# Fitting a minibinder to a GntR family regulator

This site asks a binder to cover an exposed β-strand edge and a few hydrophobic side chains while accommodating the arginines and acidic residues around them. The target is a DNA-binding GntR family transcriptional regulator from Kribbella, possibly just one domain of it, and the binder has 67 residues. Nothing here has been tested at the bench: all structures and outcomes are model predictions.

Target sequence: MVRRRVMLIDDQAVELTDSYYPSKIASGTGLATAKKIRGGAVTLLAELGYEAGSVQEEISARPPTTDESAALDLADGEWVLILSRLIRTTAGEPLEMSIMTMTANGRRLRYQVSS

Starting design: DDEDEDEEEAIAQLYRLAEEVAEREREKGYSVALVLVREEDGSLVAYVIIFRGNEVVGIRRIRVVYQ

Backbone model:
């Protein structure tokens, strides 16, 4: 299931996110029952034996689509950064895939591998 | 319906974007505080409150909407 999120900084759209969840886990589990559990879907999946095992992130850049240009109010010649994230169980099964599309101008992706 | 799962993801995104904004303000020499707030209309907003000493000198607002 896909529902697009639009992130705004001071009312300007800066990021679009599309998230996908494997339907078998989301539709046929106690995920609805877990609405009351702190930690949400990740904690529930761990309790059902679907622990998060890895996170893969891929960053790329390309010209925007027409829809992306409109949604992010991009000028001619501006590109987007795409961050895709795939979360898998310890058994290697996909839990979640997210695609984040953001204006390349003025954005910074920072990673810190300690503390 | 699907709001609980999206809410957890949205909170993570709000925090990440708020940290991006906060880091830029810290690079300018300011201190910052991050506050996540649920507004009366049910929406989630992250604020980056910018200080010079003990004085609030700016506030940045990060929010999420759905299409």
């Amino acid at each position: 299931m896909v529902r697009r999120r639009v992130m705004l900084i001071d009312d300007q759209a800066v990021e679009l996110t599309d998230s996908y969840y494997p339907s078998k886990i989301a539709s046929g589990t106690g995920l609805a029952t877990a609405k009351k559990i702190r930690g949400g879907a990740v904690t529930l999946l761990a309790e059902l034996g679907y622990e998060a095992g890895s996170v893969q992130e891929e960053i790329s850049a390309r010209p925007p689509t027409t829809d992306e240009s409109a949604a992010l109010d991009l000028a001619d010649g501006e590109w987007v950064l795409i961050l895709s994230r795939l979360i898998r169980t310890t058994a290697g099964e996909p839990l979640e895939m997210s695609i984040m599309t953001m204006t390349a101008n003025g954005r910074r992706l920072r990673y810190q591998v300690s503390s | 319906d699907d709001e609980d799962e999206d809410e957890e993801e949205a909170i993570a995104q709000l925090y990440r974007l708020a940290e991006e904004v906060a880091e830029r303000e810290r690079e300018k020499g300011y201190s910052v505080a991050l506050v996540l707030v649920r507004e009366e209309d049910g929406s989630l907003v992250a604020y980056v409150i910018i200080f010079r000493g003990n004085e609030v000198v700016g506030i940045r607002r990060i929010r999420v909407v759905y299409q």

At the outset, the binder's third strand pairs with the target's strand from Arg4 to Asp10. Its first helix lies across target Met7 and Ile9, with salt bridges toward both ends. Each step edits the best design so far and is compared with it.

## 1. E9S

E9S, in the first helix, scores level with the starting design and is not kept. Binder Glu9 forms a salt bridge with target Arg85 but sits near the like charge of target Glu96. Serine gives up both and hydrogen bonds to target Arg5 and Glu96, so the losses and gains may cancel.

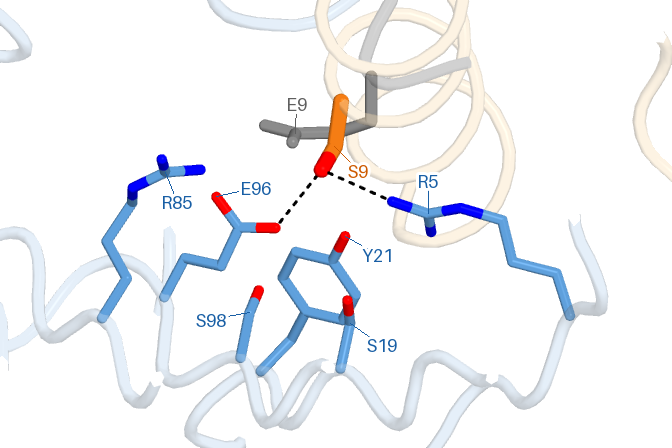
E9S near target Arg5, Arg85 and Glu96, with the old side chain in gray, the new one in orange and target residues in blue. Dashes in these pictures mark polar contacts in a single prediction; only those that persist from model to model count as bonds in the text.

## 2. L17Q, E23M and V64F

Together, L17Q, E23M and V64F score below the starting design and are dropped. Originally, helix residue Leu17 and strand residue Val64 both pack against target Met7, while binder Glu23 pairs with target Arg110. The variant has no reliable pose. Less hydrophobic cover or the missing charge could be responsible, but the edits cannot be separated.

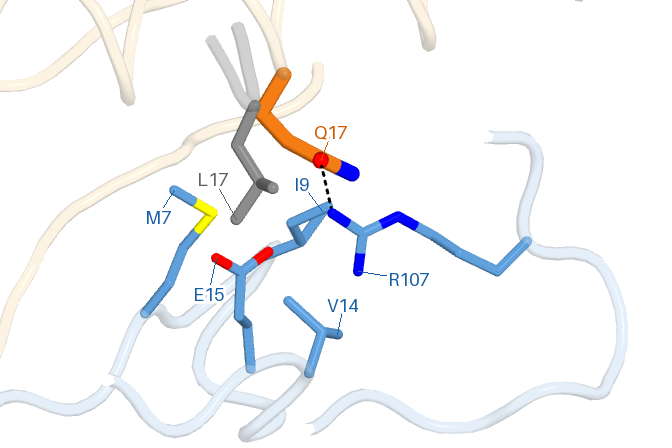
L17Q beside target Met7, Ile9 and Arg107.

## 3. D4P

D4P makes no appreciable difference to the score and is set aside. Near the start of the helix, aspartate only grazes target Lys35, and proline only grazes target Arg3. A helix's first turn often accepts proline, and there is little contact here to lose.

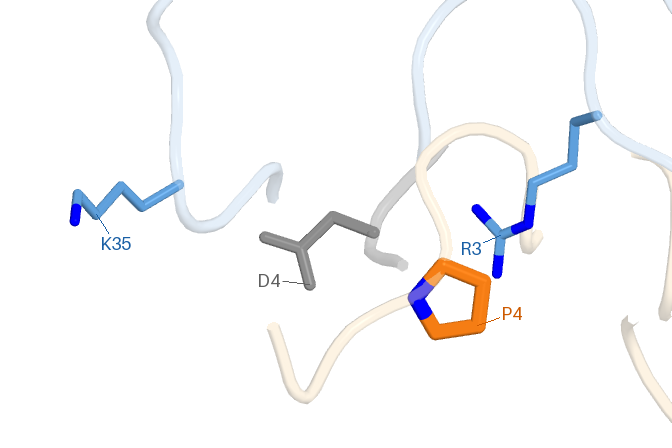
D4P with target Arg3 and Lys35.

## 4. D6E and E9S

The helix edits D6E and E9S score above the starting design, and both carry forward. Binder Asp6 forms salt bridges with target Arg3 and Arg5. The longer glutamate keeps the Arg5 bridge, still packs against Arg3 and reaches target Tyr21, while binder Ser9 hydrogen bonds to target Glu96. Since E9S alone changes little, the gain appears to need D6E, by itself or in partnership with the serine.

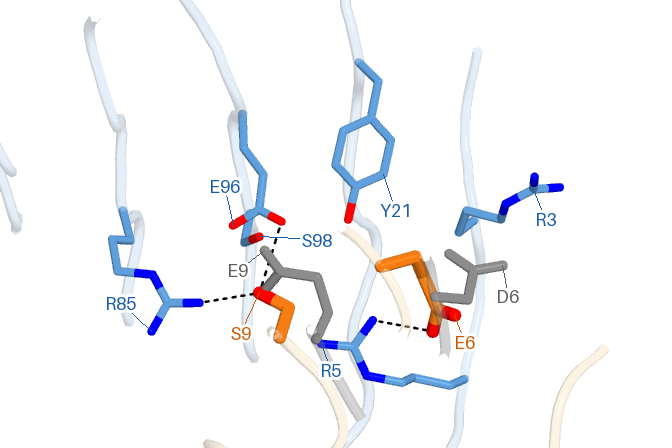
D6E and E9S among target Arg3, Arg5, Tyr21 and Glu96.

## 5. E3Y

With E3Y, the score stays about that of the best design so far, and the edit is left behind. Glutamate at this early helix position just brushes target Arg3. Tyrosine finds no lasting partner, so its ring seems to add nothing.

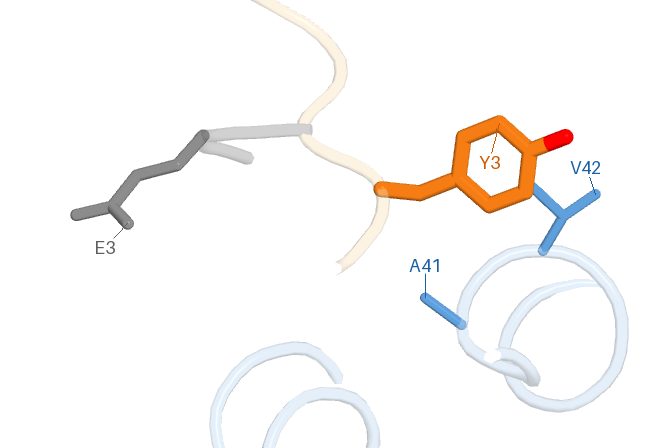
E3Y with target Ala41 and Val42, the old binder overlaid on the new pose.

## 6. R16F and Q67D

R16F and Q67D fall below the best design so far and are discarded. Helix residue Arg16 forms a salt bridge with target Glu15, despite the nearby positive charge of target Arg107. The binder's terminal Gln67 pairs its backbone with target Arg4 and packs against target Val6. Losing the Glu15 bridge is a plausible cost, but the variant's pose is too uncertain to tell.

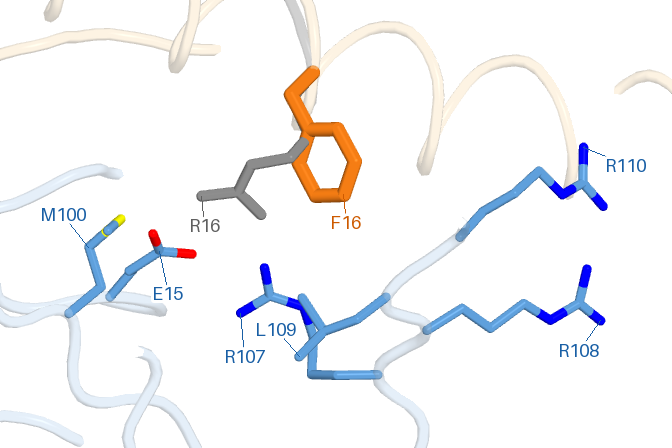
R16F near target Glu15 and Arg107, the variant overlaid on the earlier design's pose.

## 7. E3D, V64Y and V65L

The combination of E3D, V64Y and V65L ties, roughly, with the best design so far and is not adopted. In the helix, Asp3 gains a salt bridge to target Arg3. In the strand, Tyr64 packs against target Arg5 and Met7 as valine does, and Leu65 keeps its backbone bond to target Val6 while adding packing there. Position 64 can accommodate a ring, so bulk there is an unlikely sole explanation for step 2.

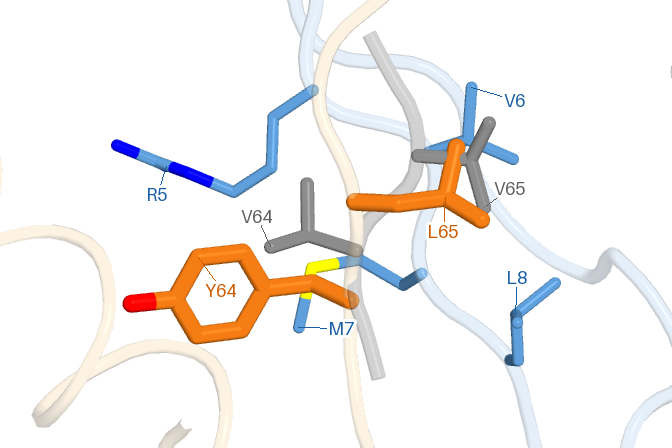
V64Y and V65L along target Arg5, Val6, Met7 and Leu8.

## 8. R24Q and I62Y

R24Q with I62Y scores far below the best design so far, and neither is kept. Helix residue Arg24 hydrogen bonds to the backbone of target Gly106, and strand residue Ile62 packs against target Ile9. No dependable pose emerges for the variant. Glutamine may not reach that backbone, or tyrosine may crowd a space suited to isoleucine.

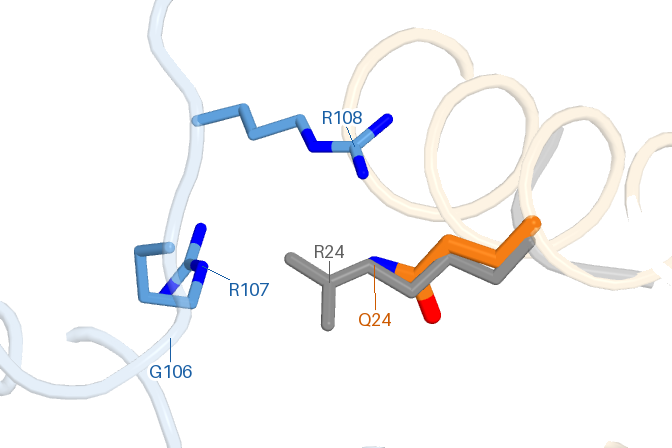
R24Q near target Gly106, Arg107 and Arg108, the variant overlaid on the earlier design's pose.

## 9. E3R and R24L

E3R and R24L leave the score about where it was and are not retained. Binder position 3 now brings a like charge near target Arg3. Leu24 loses the bond to target Gly106, though it also removes a positive charge beside target Arg108. Arginine therefore looks dispensable at 24, which shifts suspicion for step 8 toward I62Y without proving the case.

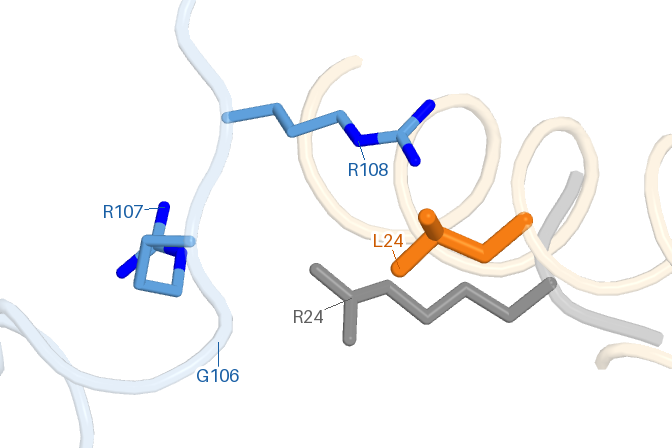
R24L beside target Gly106, Arg107 and Arg108.

## 10. A10V

A10V scores above the best design so far and carries forward. Both alanine and valine at this helix position pack against target Arg5. The partner is unchanged, so the likely benefit is fuller cover of the arginine's hydrocarbon stem, which offers nonpolar surface despite its charged tip.

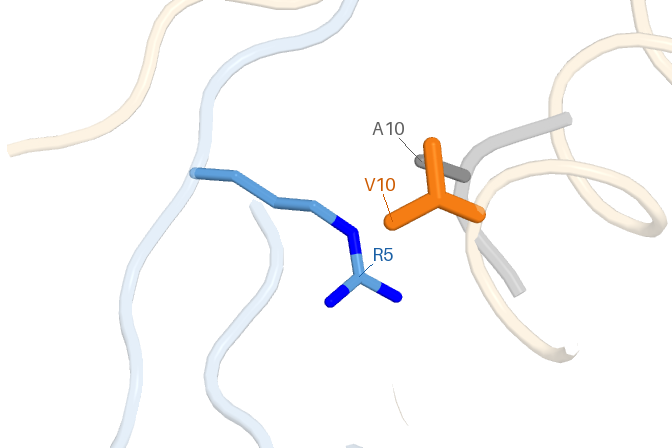
A10V against target Arg5.

## 11. E5L, R61K and V64P

E5L, R61K and V64P together lift the score above the best design so far, and all are kept. Helix residue Glu5 packs against target Tyr21, and leucine extends that contact to target Leu95. In the strand, Lys61 preserves the backbone bonds to target Asp10 but loses arginine's salt bridge to target Asp11. Pro64 stays on target Met7 and lets go of target Arg5.

Proline is probably tolerated because its neighbors, binder residues 63 and 65, supply the backbone bonds to the target. The added hydrophobic contact at position 5 is an appealing explanation for the gain, but no edit is isolated.

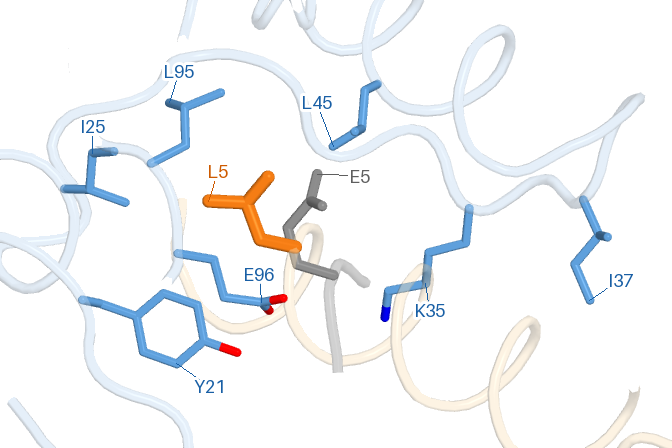
E5L near target Tyr21, Ile25 and Leu95.

## 12. D4P

On this newer background, D4P scores about even with the best design so far and is passed over. Aspartate has no stable contact with the target, whereas proline touches target Ala41. Binder Asp2 meanwhile loses its packing against target Tyr21, perhaps offsetting any benefit.

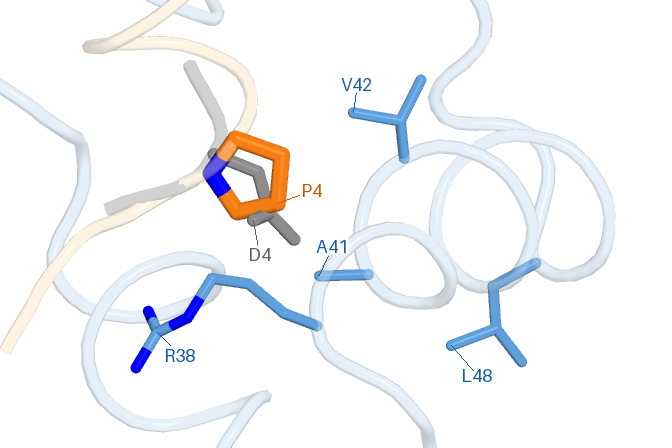
D4P near target Arg38, Ala41 and Val42.

## 13. D1S

D1S scores neither clearly above nor below the best design so far and is not taken up. The binder's first residue skims target Ile25 and Gly28 as aspartate and holds no consistent contact as serine. Binder Asp2 also loses a salt bridge to target Arg3, suggesting that these terminal charges contribute little.

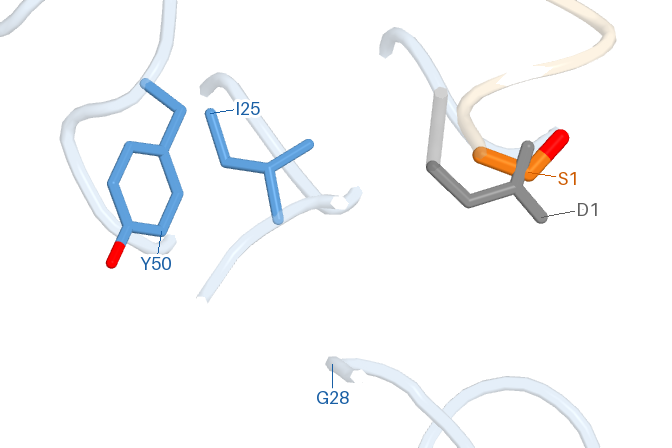
D1S with target Ile25, Gly28 and Tyr50.

## 14. L5M

The score holds steady with L5M, so leucine stays. Methionine packs against the same target residues, Tyr21 and Leu95. This patch seems to accept either hydrophobic shape.

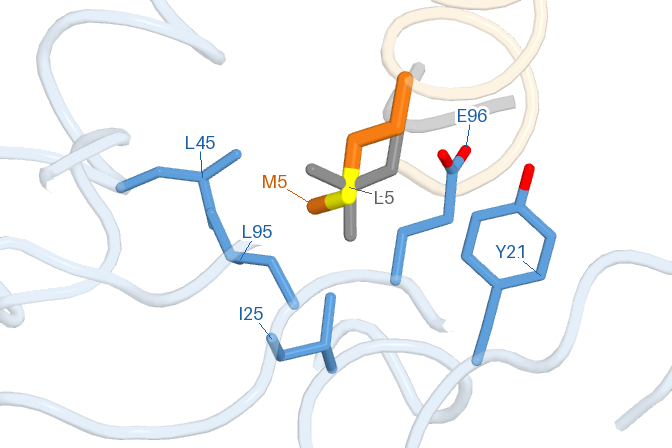
L5M against target Tyr21 and Leu95.

## 15. I11Q, Q13R and E20P

The helix edits I11Q, Q13R and E20P land far below the best design so far and are rejected. Binder Ile11 has no persistent target contact, but Gln13 hydrogen bonds to target Arg5, Glu15 and Thr17 and packs against Met7. Binder Glu20 pairs with target Arg107 and bonds to the backbone of Arg108.

The variant cannot be placed with confidence. Arginine could disrupt the polar network at 13, and a mid-helix proline both removes the charge at 20 and risks a kink. Their shares of the loss are unknown.

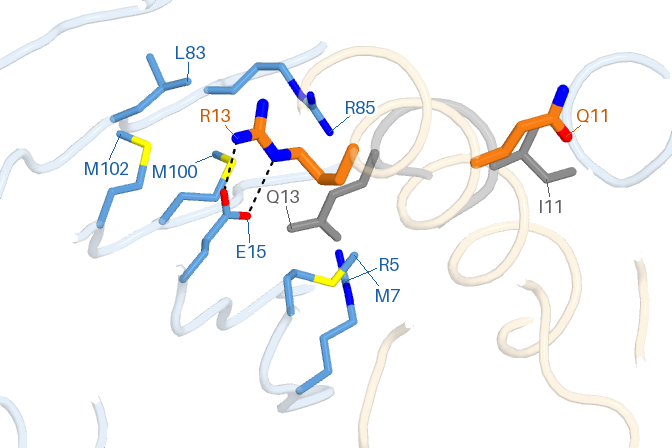
I11Q and Q13R with target Arg5, Met7, Glu15 and Arg85.

## 16. D2L

D2L comes out above the best design so far and is carried forward. At the start of the helix, aspartate packs against target Arg3 and Tyr21 and forms a salt bridge with that arginine. Leucine instead packs against target Met1 and Tyr21, and binder Glu6 loses its bridge to target Arg5. Hydrophobic cover here appears to be worth more than those charge pairs.

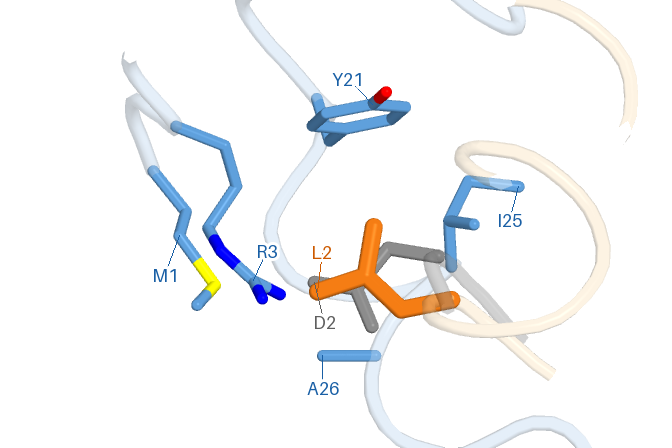
D2L among target Met1, Arg3 and Tyr21.

## 17. E6D and E8A

E6D with E8A scores far below the best design so far, and both helix edits are dropped. Binder Glu6 packs against target Arg3 and pairs with its charge; aspartate bridges to both Arg3 and Arg5 but loses the packing. Binder Glu8 has no regular partner, whereas alanine meets target Leu44 and Leu45.

Farther along, binder Arg16 loses contact with target Leu109, so the helix may sit differently. The contacts do not readily explain so large a fall, although its direction agrees with the apparent preference for Glu6 in step 4.

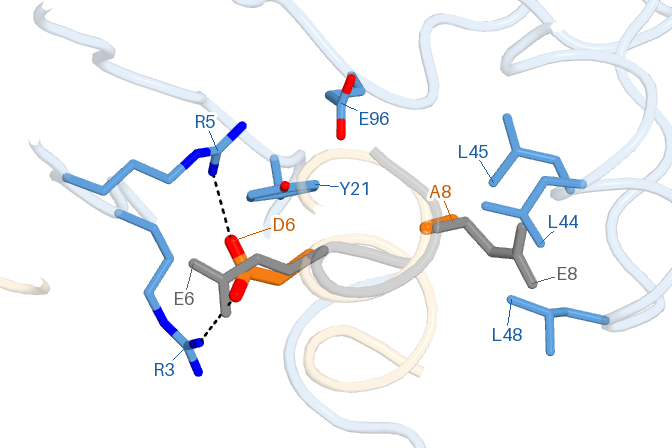
E6D and E8A with target Arg3, Arg5, Leu44 and Leu45.

## 18. R60V and R63K

The strand edits R60V and R63K score far below the best design so far and are not kept. Binder Arg60 packs against target Asp10 and forms a salt bridge with it, while valine scarcely reaches Ile9 or Asp10. Lys63 retains arginine's backbone bond and packing with target Leu8, and its bridge to target Asp11. The loss at 60 is thus the likelier cause, though it is not tested alone.

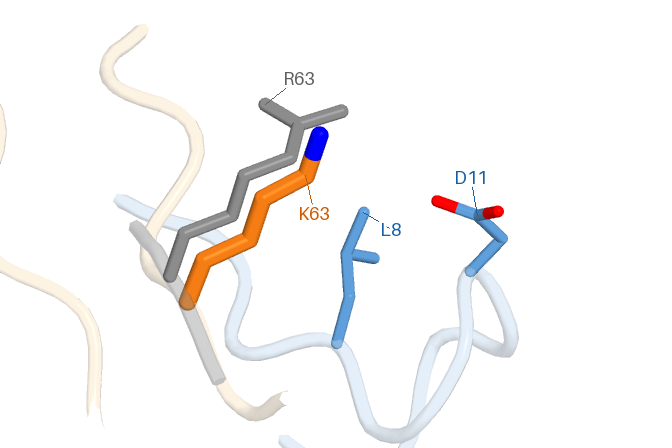
R63K beside target Leu8 and Asp11.

## The resulting design

The best design overall comes from step 16 and carries D2L, E5L, D6E, E9S, A10V, R61K and V64P. It scores far above the start, with a confidently predicted interface.

Final sequence: DLEDLEEESVIAQLYRLAEEVAEREREKGYSVALVLVREEDGSLVAYVIIFRGNEVVGIRKIRPVYQ

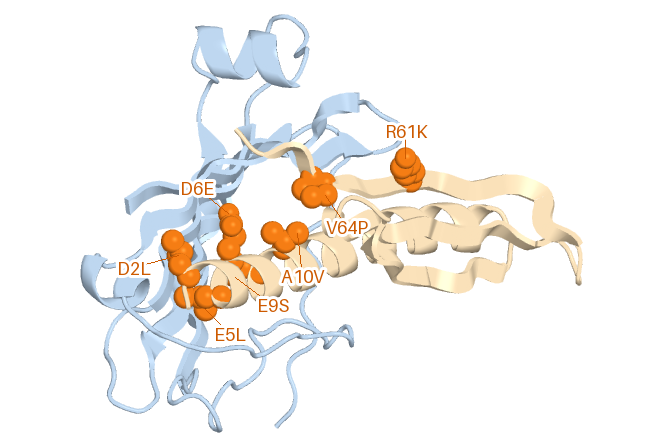
The final complex, with the target in pale blue, the binder in pale orange and side chains that differ from the start as orange spheres.

## What this target wants

The predictions favor a strand paired with the target's exposed edge through the backbone of binder positions 61, 63, 65 and 67. Beside it, binder Leu14, Leu17, Val21, Ile62 and Pro64 cover target Met7 and Ile9. Early in the helix, they favor hydrophobic side chains: leucine at 2 and valine at 10 each help alone, and leucine or methionine suits position 5 against target Tyr21 and Leu95. Glutamate appears preferable to aspartate at 6, alongside Ser9.

The polar contacts that look worth preserving are binder Gln13's hydrogen bonds and the salt bridges from binder Arg16 to target Glu15, Glu20 to Arg107, Glu23 to Arg110 and Arg60 to Asp10. That evidence comes from grouped edits, as does the case for avoiding a mid-helix proline, a polar residue at 17 or a bulky ring at 62. Binder positions 1, 3, 4 and 24 look permissive, and an extra salt bridge does not reliably improve predicted binding.